The starting design was a 112-residue nanobody (VHH) modelled against a helical face of PhoU, a phosphate transport regulatory protein from Mycolicibacterium. Residues are numbered sequentially along each chain, not by an antibody scheme.

Target sequence: MASDLRAVVAAIKNVADVERMGALALHVAKVVRRRHPAHALPEDVNGYFAEMGRIAVEIGDTTKSVVLERDPHQAAQLRHDDDAMDDLHRHLFTVLMDREWTHDVPSAVDVTLLGRYYERFADHAVEIARRVIYQATGATEIPD

Starting nanobody: EVQLVESGGGLVQAGGSLRLSCVASGITSLSPWMAWYRQPPGNERDWVATILGDSTSYADSVKGRFTVSRDNAKNTLYLQMNSLEPEDTATYYCWDYRKRIWGQGTLVTVSS

Here is the predicted structure of the unmutated complex.
């Protein structure tokens, strides 16, 4: 039936997004490993990455729940978490581009990469949620 | 119920200073992730400053003039505004990113 084929195609696309989320998490881990123990990230960005990390864990848990339960309210939570991740990334960028940046260039590069990895992680989760809600309800947008 | 209440706004001459306060009620601690926004008359709300734990960031227009800080014992977020300019005239709001709530706002008017 057409609905069965659509469900299979959606599942294939969801697997691709989950794989990309895993690869982004691995990239984060690789940056941390490369810098451990001697080269911790600058203290003035620690709050951003602590919060990005917390949100990323929440996104992972909520994505699982959206996939299993197809609940629009949980999908809306993912959209809010993605908005929060985008705000963190934007504000982190203002720290990096400040002419008073006092840390070395390799640190700025790693901070930039980490911020981008977290943002993309959240983007993939929202795509999964949008696809799951479309399959369940026919709606093309996650409700507010 | 959690509410955010701003205070400390008022009329000040250009070059002057004000310190805004944002007090959270109905909670035991301020969220780690707070921000100040402002809405100039007839315009959209603009981001001003963010505090996240010990980390801060500022919009270019206020960098070096404004300082965001918090006192966890008093459950209060502060915005120290120095060298005020007429374009700083706006209603200032605090925002709690985790609870997704706005304060009621406090008006700052900077006269030339």
């Amino acid at each position: 039936m057409a609905s069965d084929l659509r469900a299979v195609v959606a599942a294939i696309k969801n697997v691709a997004d989950v794989e990309r989320m895993g690869a982004l998490a691995l990239h984060v881990a690789k940056v941390v490993r490369r810098r451990h123990p001697a080269h911790a990230l600058p203290e003035d960005v620690n709050g951003y990455f602590a919060e990005m990390g917390r949100i990323a864990v929440e996104i992972g848990d909520t994505t699982k729940s959206v996939v299993l339960e197809r609940d629009p309210h949980q999908a809306a939570q993912l959209r809010h978490d993605d908005d929060a991740m985008d705000d963190l990334h934007r504000h982190l960028f203002t720290v990096l581009m400040d002419r008073e940046w006092t840390h070395d260039v390799p640190s700025a590069v790693d901070v930039t990469l980490l911020g981008r990895y977290y943002e993309r992680f959240a983007d993939h989760a929202v795509e999964i949620a949008r696809r799951v809600i479309y399959q369940a309800t026919g709606a093309t947008e996650i409700p507010d | 119920e959690v509410q955010l209440v701003e205070s400390g706004g008022g009329l000040v001459q250009a070059g002057g200073s004000l310190r805004l306060s944002c007090v959270a009620s109905g909670i035991t601690s301020l969220s780690p992730w707070m921000a100040w926004y402002r809405q100039p008359p007839g315009n959209e709300r603009d981001w001003v400053a963010t505090i996240l734990g010990d980390s801060t960031s500022y919009a270019d227009s206020v960098k070096g003039r404004f300082t965001v800080s918090r006192d966890n014992a008093k459950n209060t977020l502060y915005l120290q505004m120095n060298s005020l300019e007429p374009e700083d005239t706006a209603t200032y709001y605090c925002w709690d990113y985790r609870k997704r709530i706005w304060g009621q706002g406090t008006l700052v008017t900077v006269s030339s």

The nanobody's CDR1 placed Trp33 among hydrophobic and acidic target side chains. CDR2 lay around the target's Tyr48, while Thr50 and framework Trp47 both hydrogen-bonded to the target's His91. CDR3 met a largely acidic surface through Tyr97, Arg98 and Arg100. All structures and effects described here came from computer prediction, and none was measured.

The first candidate was W33Y. The nanobody's Trp33 had packed against the target's Glu51, Ile55, Ala84 and Leu88. What the substitution did to predicted binding was weaken it. The model found no reliable pose, perhaps because the smaller ring covered this patch less well in the starting arrangement.

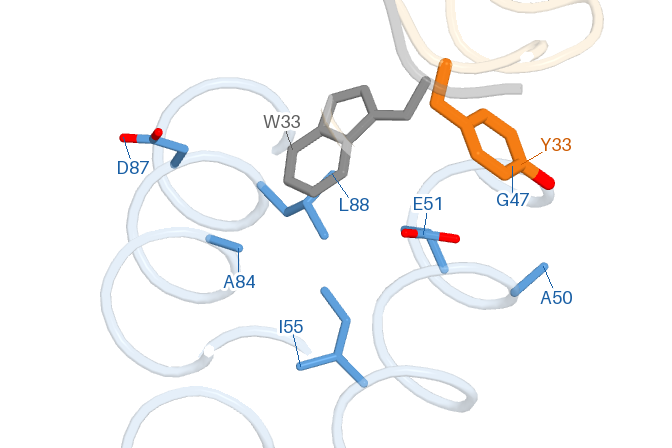
W33Y near the target's Glu51, Ile55, Ala84 and Leu88, with the old side chain in gray, the new one in orange and target residues in blue. Dashes in these pictures mark polar contacts in a single prediction; the text goes by what most predictions agree on, which may be fewer bonds.

L52Y and Y58R came together in CDR2. Leu52 had rested on the target's Gly47, Tyr48, Glu51 and Leu88, while Tyr58 only grazed its Thr94. The predicted outcome was a loss of affinity, with no dependable placement. An aromatic ring at 52 may have been too bulky, though either substitution could have been responsible.

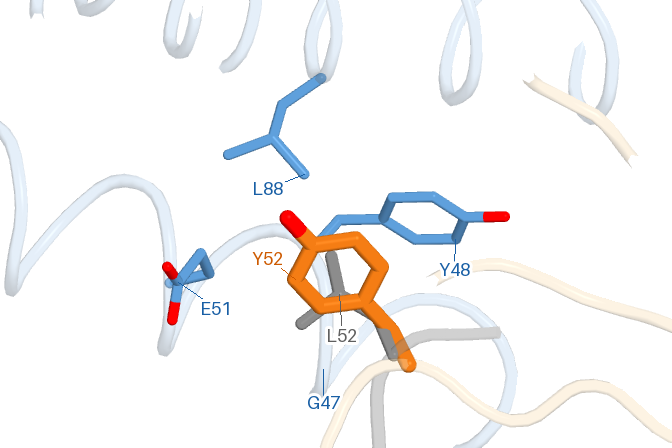
L52Y beside the target's Gly47, Tyr48, Glu51 and Leu88.

R98F replaced a CDR3 arginine that formed a salt bridge with the target's Glu51 and lay against its like-charged Arg54. This variant gave a predicted affinity loss and could not be docked with confidence. Relief from the nearby positive charge apparently did not make up for losing the salt bridge.

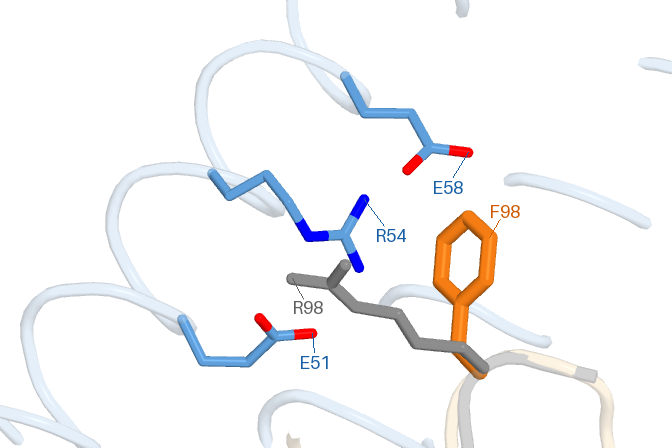
R98F laid onto the earlier design's pose, with the target's Glu51, Arg54 and Glu58.

L52D and Y58W altered the leucine packed around the target's Tyr48 and the tyrosine brushing its Thr94. As a result, predicted affinity decreased, and the pose became uncertain. Aspartate would bring a negative charge to a greasy contact beside the target's Glu51, although its effect was not separated from the tryptophan's.

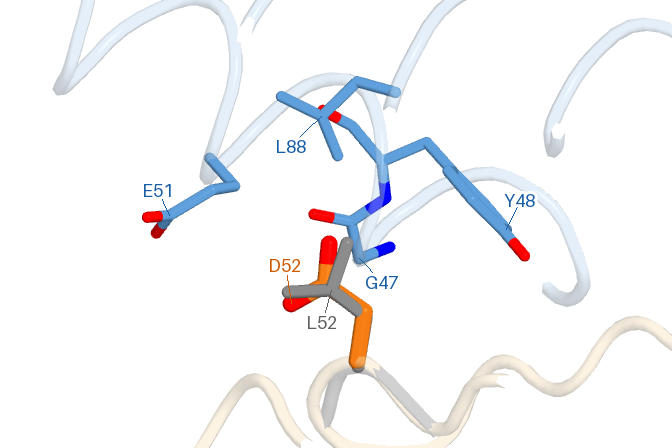
L52D laid onto the earlier design's pose, with the target's Gly47, Tyr48, Glu51 and Leu88.

R98K exchanged the arginine paired with the target's Glu51 for another positive residue. Its effect on modelled binding was to weaken it, leaving no trustworthy pose. Charge alone seemed insufficient: lysine has less reach and lacks the flat guanidinium group that offers several hydrogen bonds at once.

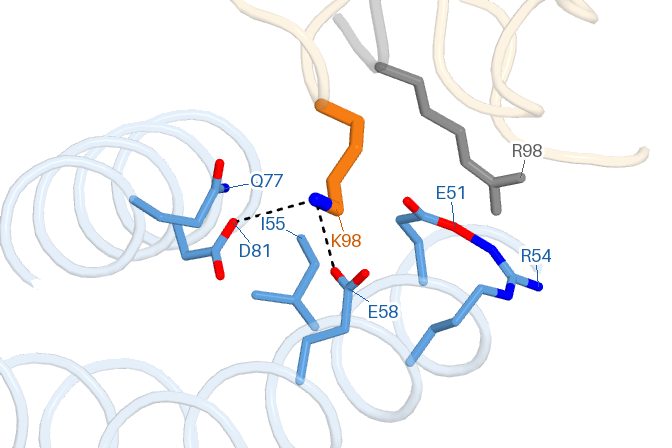
R98K among the target's Glu51, Arg54, Glu58 and Asp81.

Y97K and R98D changed neighbors in CDR3, where Tyr97 had packed on the target's Asp87 and Arg98 had paired with its Glu51. The prediction was a loss of affinity, without a settled complex. Aspartate at 98 would plausibly repel that glutamate, but the lysine may also have contributed.

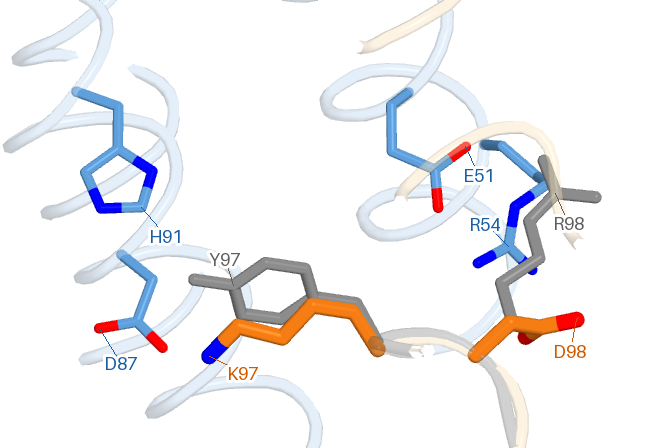
Y97K and R98D laid onto the earlier design's pose, with the target's Glu51, Arg54, Asp87 and His91.

S55P and S57G replaced two CDR2 serines. Ser55 had hydrogen-bonded to the target's backbone at Asp44 and Gly47 and touched its Tyr48, to which Ser57 was hydrogen-bonded. The variant showed a computed drop in affinity and no reliable pose. Neither new residue has a hydroxyl, and either could have reshaped the loop.

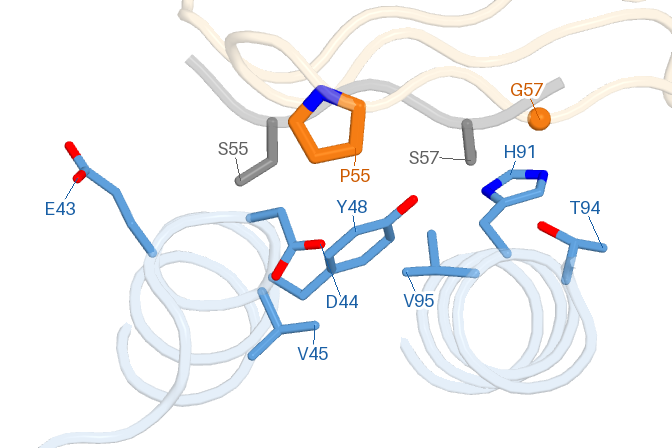
S55P and S57G near the target's Asp44, Tyr48 and His91.

Y58M and R98S changed the nanobody's faint contact with the target's Thr94 and its salt bridge to Glu51. With these substitutions, predicted affinity fell, and the model could not place the nanobody confidently. Serine's short, neutral side chain was the likelier cause, given the earlier single substitutions at 98.

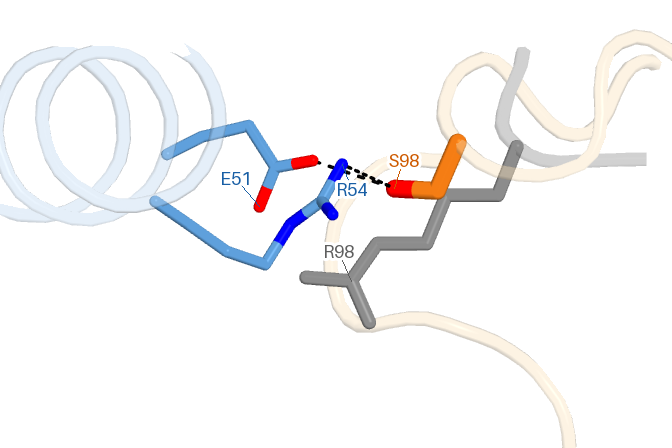
R98S with the target's Glu51 and Arg54.

S55D and Y97V replaced the serine bonded to the target's backbone and the tyrosine resting on its Asp87. What the pair did to expected binding was weaken it, and no clear pose emerged. Aspartate cannot ordinarily donate hydrogen bonds to backbone carbonyls, and valine offers less surface than tyrosine, so either might have mattered.

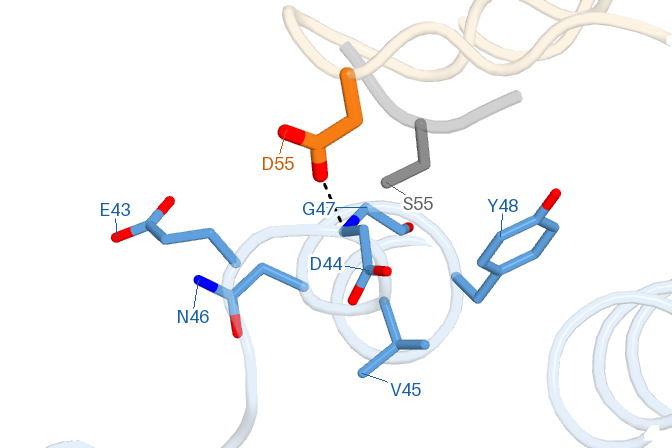
S55D near the target's Glu43, Asp44, Gly47 and Tyr48.

S55K and R100Y altered the same serine, at the target's Asp44 and Gly47, and a CDR3 arginine lying against its His80. The predicted result was lower affinity, with the placement unresolved. Lysine may have been too long for a close backbone contact, while tyrosine removed a positive charge near an acidic surface.

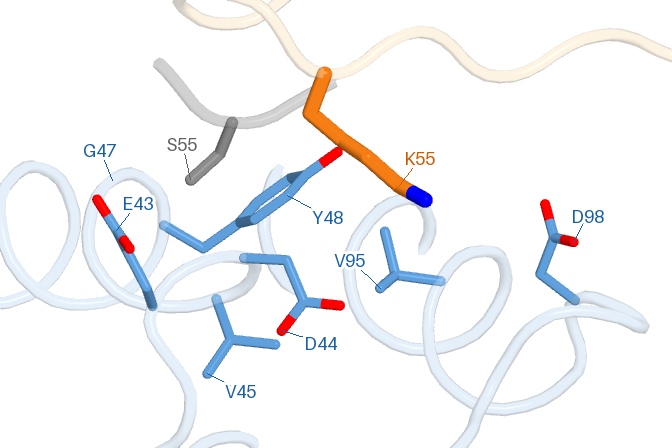
S55K near the target's Glu43, Asp44, Gly47 and Tyr48.

S57T added a methyl group to the serine hydrogen-bonded to the target's Tyr48. This variant brought a predicted affinity loss and no convincing pose. The hydroxyl remained, so the contacts did not readily explain the result.

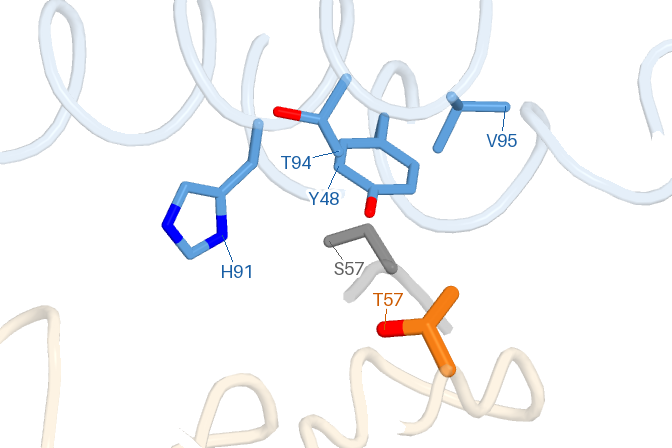
S57T among the target's Tyr48, His91, Thr94 and Val95.

R98Y put a polar aromatic residue in place of the arginine between the target's Glu51 and Arg54. As a result, computed affinity decreased, and the docking was unreliable. A neutral hydroxyl was apparently no substitute for the charged guanidinium.

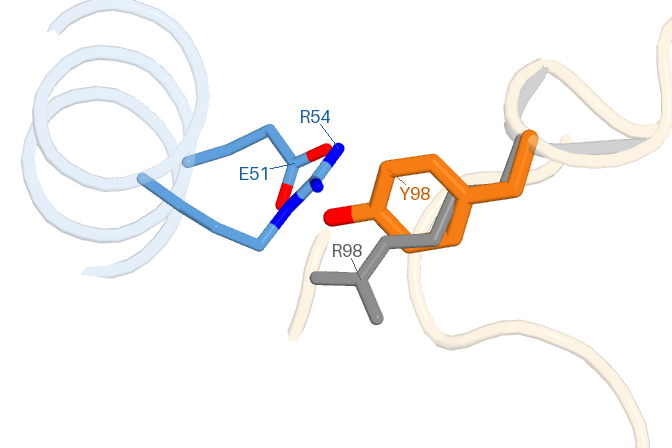
R98Y laid onto the earlier design's pose, with the target's Glu51 and Arg54.

T50H and S57N changed two CDR2 hydrogen-bonding residues: Thr50 had engaged the target's His91, and Ser57 its Tyr48. What the pair did to predicted binding was strengthen it, and this candidate became the current lead. His50 now hydrogen-bonded to the target's Tyr48 and packed against both Tyr48 and His91, while Asn57 bonded to the target's Thr94. The nanobody's Trp33 gained contact with the target's Asp87 as Tyr97 lost it, and Trp47 gave up its bond to the target's His91 and its contact with Thr94. A ring spanning two target rings may have steadied the interface, but neither substitution was tested alone.

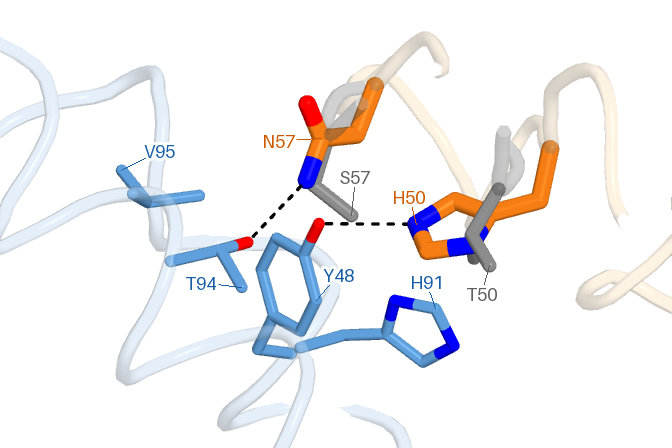
T50H and S57N with the target's Tyr48, His91, Thr94 and Val95.

P32L and L52F were made on this lead. Pro32 in CDR1 had no consistent target contact, while Leu52 packed on the target's Gly47, Tyr48 and Glu51. The predicted outcome was a large loss of affinity, with no credible pose. Phenylalanine may have crowded the helix, or removing proline may have loosened CDR1.

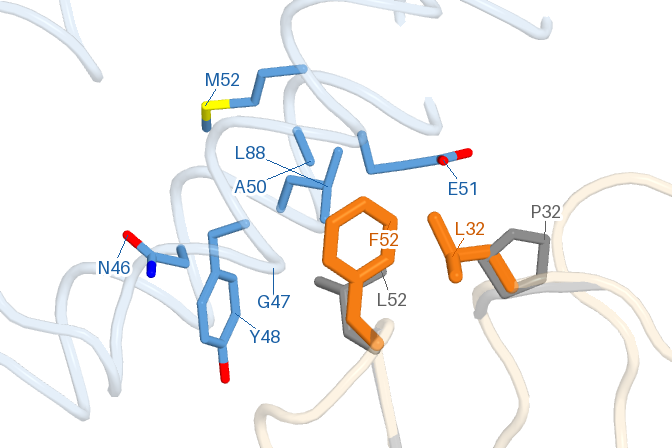
P32L and L52F laid onto the earlier design's pose, with the target's Gly47, Tyr48, Glu51 and Leu88.

L52H changed only the leucine lying over the target's Gly47, Tyr48 and Glu51. The variant showed a steep predicted fall in affinity and could not be placed reliably. A rigid, polar ring probably fitted poorly so close to the helix backbone.

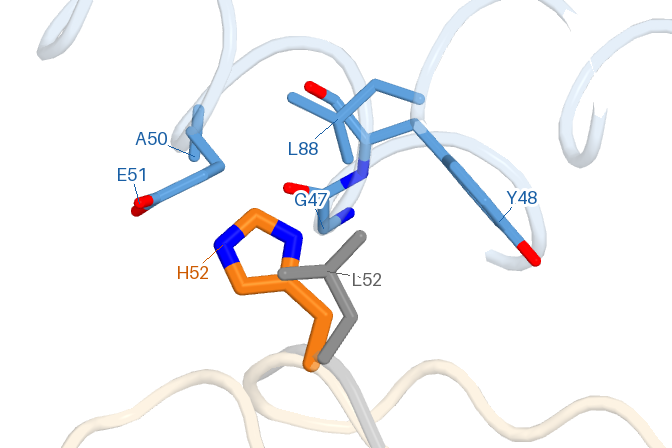
L52H laid onto the earlier design's pose, with the target's Gly47, Tyr48, Glu51 and Leu88.

L52V shortened that same leucine, at the target's Gly47, Tyr48 and Glu51, by one carbon. As a result, predicted affinity increased, making this the current lead, with T50H and S57N retained. Val52 kept all three contacts and also touched the target's Leu88. The nanobody's Arg98 left the target's Arg54, packed on Ile55 and added salt bridges to Glu58 and Asp81. Meanwhile, the nanobody's Trp47 and Arg100 lost contact with the target's His91 and His80, respectively. The compact hydrophobic side chain may have let the nanobody settle with Arg98 in more favorable surroundings.

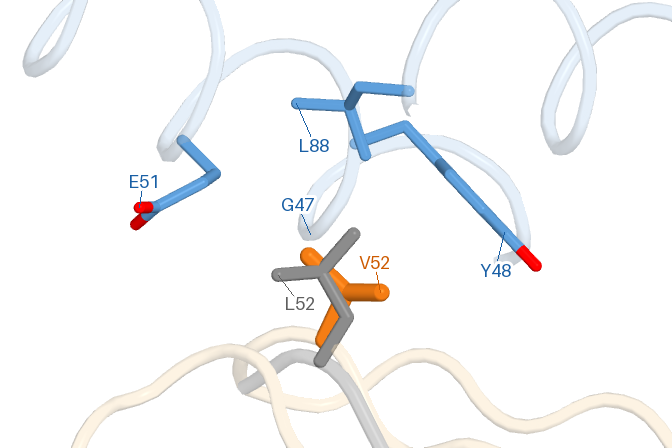
L52V against the target's Gly47, Tyr48, Glu51 and Leu88.

R98L replaced an arginine that now paired with the target's Glu51, Glu58 and Asp81 and packed on its Ile55. Its effect on modelled binding was to weaken it sharply, leaving no dependable pose. Leucine might preserve hydrophobic packing, but it could offer nothing to the acidic cluster.

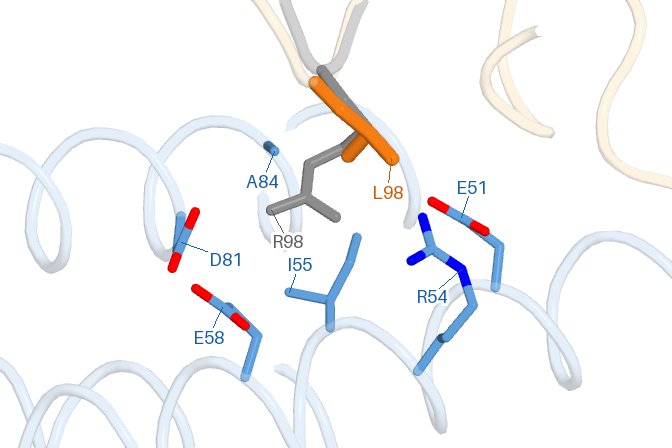
R98L among the target's Glu51, Ile55, Glu58 and Asp81.

W33Y was tried on the current lead, where Trp33 packed against the target's Glu51, Ala84, Asp87, Leu88 and His91. The predicted outcome was a gain of affinity, and the substitution was kept. Tyr33 held all those contacts except Ala84, and added hydrogen bonds to the target's His91 and its backbone at Asp87 and Leu88. The nanobody's Pro32 now touched the target's Glu51, and Arg100 lay against the target's His80 and Asp83, while Asn57 lost its bond to the target's Thr94. The same substitution had lowered predicted affinity in the starting design, so the intervening CDR2 changes probably positioned the ring where its hydroxyl could find partners.

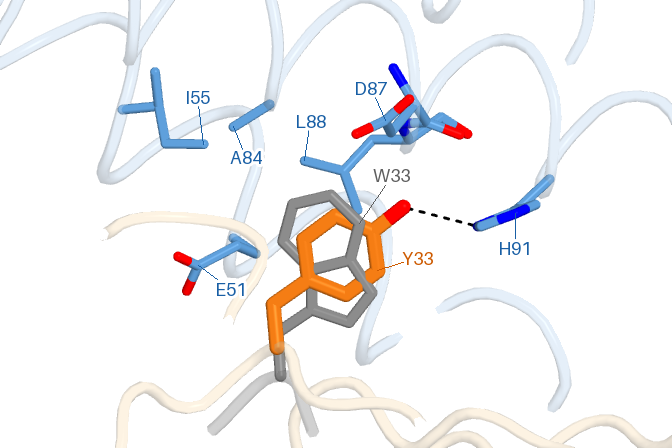
W33Y with the target's Glu51, Ala84, Asp87, Leu88 and His91.

This candidate, carrying W33Y, T50H, L52V and S57N, was the best overall. Its predicted binding was far stronger than that of the starting design, and its interface was modelled with confidence.

Final nanobody: EVQLVESGGGLVQAGGSLRLSCVASGITSLSPYMAWYRQPPGNERDWVAHIVGDSTNYADSVKGRFTVSRDNAKNTLYLQMNSLEPEDTATYYCWDYRKRIWGQGTLVTVSS

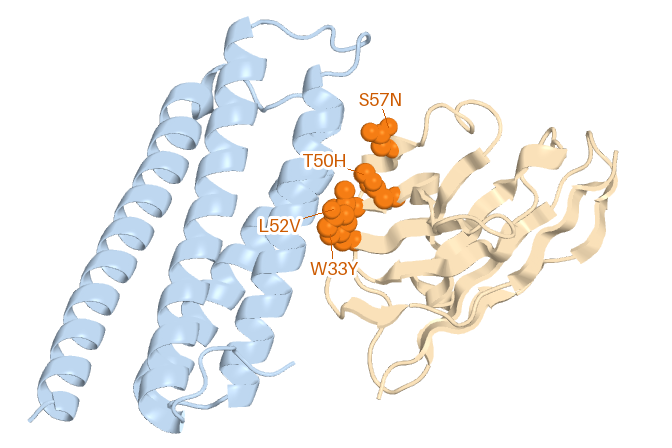
The final complex, with the target in pale blue, the nanobody in pale orange and side chains that differ from the start as orange spheres.

The predictions favored arginine at nanobody position 98, facing the target's Glu51, Glu58 and Asp81; no replacement improved on it, not even lysine. At nanobody position 52 they favored a small aliphatic residue against the target's Gly47 and Tyr48, and disfavored candidates with a ring or a negative charge there. Histidine at 50, introduced together with Asn57, spanned the target's Tyr48 and His91. Position 33 suited an aromatic residue over the target's Leu88, with tyrosine preferred only once CDR2 had changed.

Around this core, the models supported keeping the nanobody's Ser55 against the target backbone, Tyr97 on the target's Asp87 and His91, and Arg100, which finally formed a salt bridge with that Asp87, although these positions were only varied in pairs. Framework Lys63 added an untested salt bridge to the target's Asp98. Overall, the predictions favored compact packing against the helices, rings that can also hydrogen-bond at 33 and 50, and arginine toward the acidic patch, while avoiding bulk at 52 and any loss of the guanidinium at 98.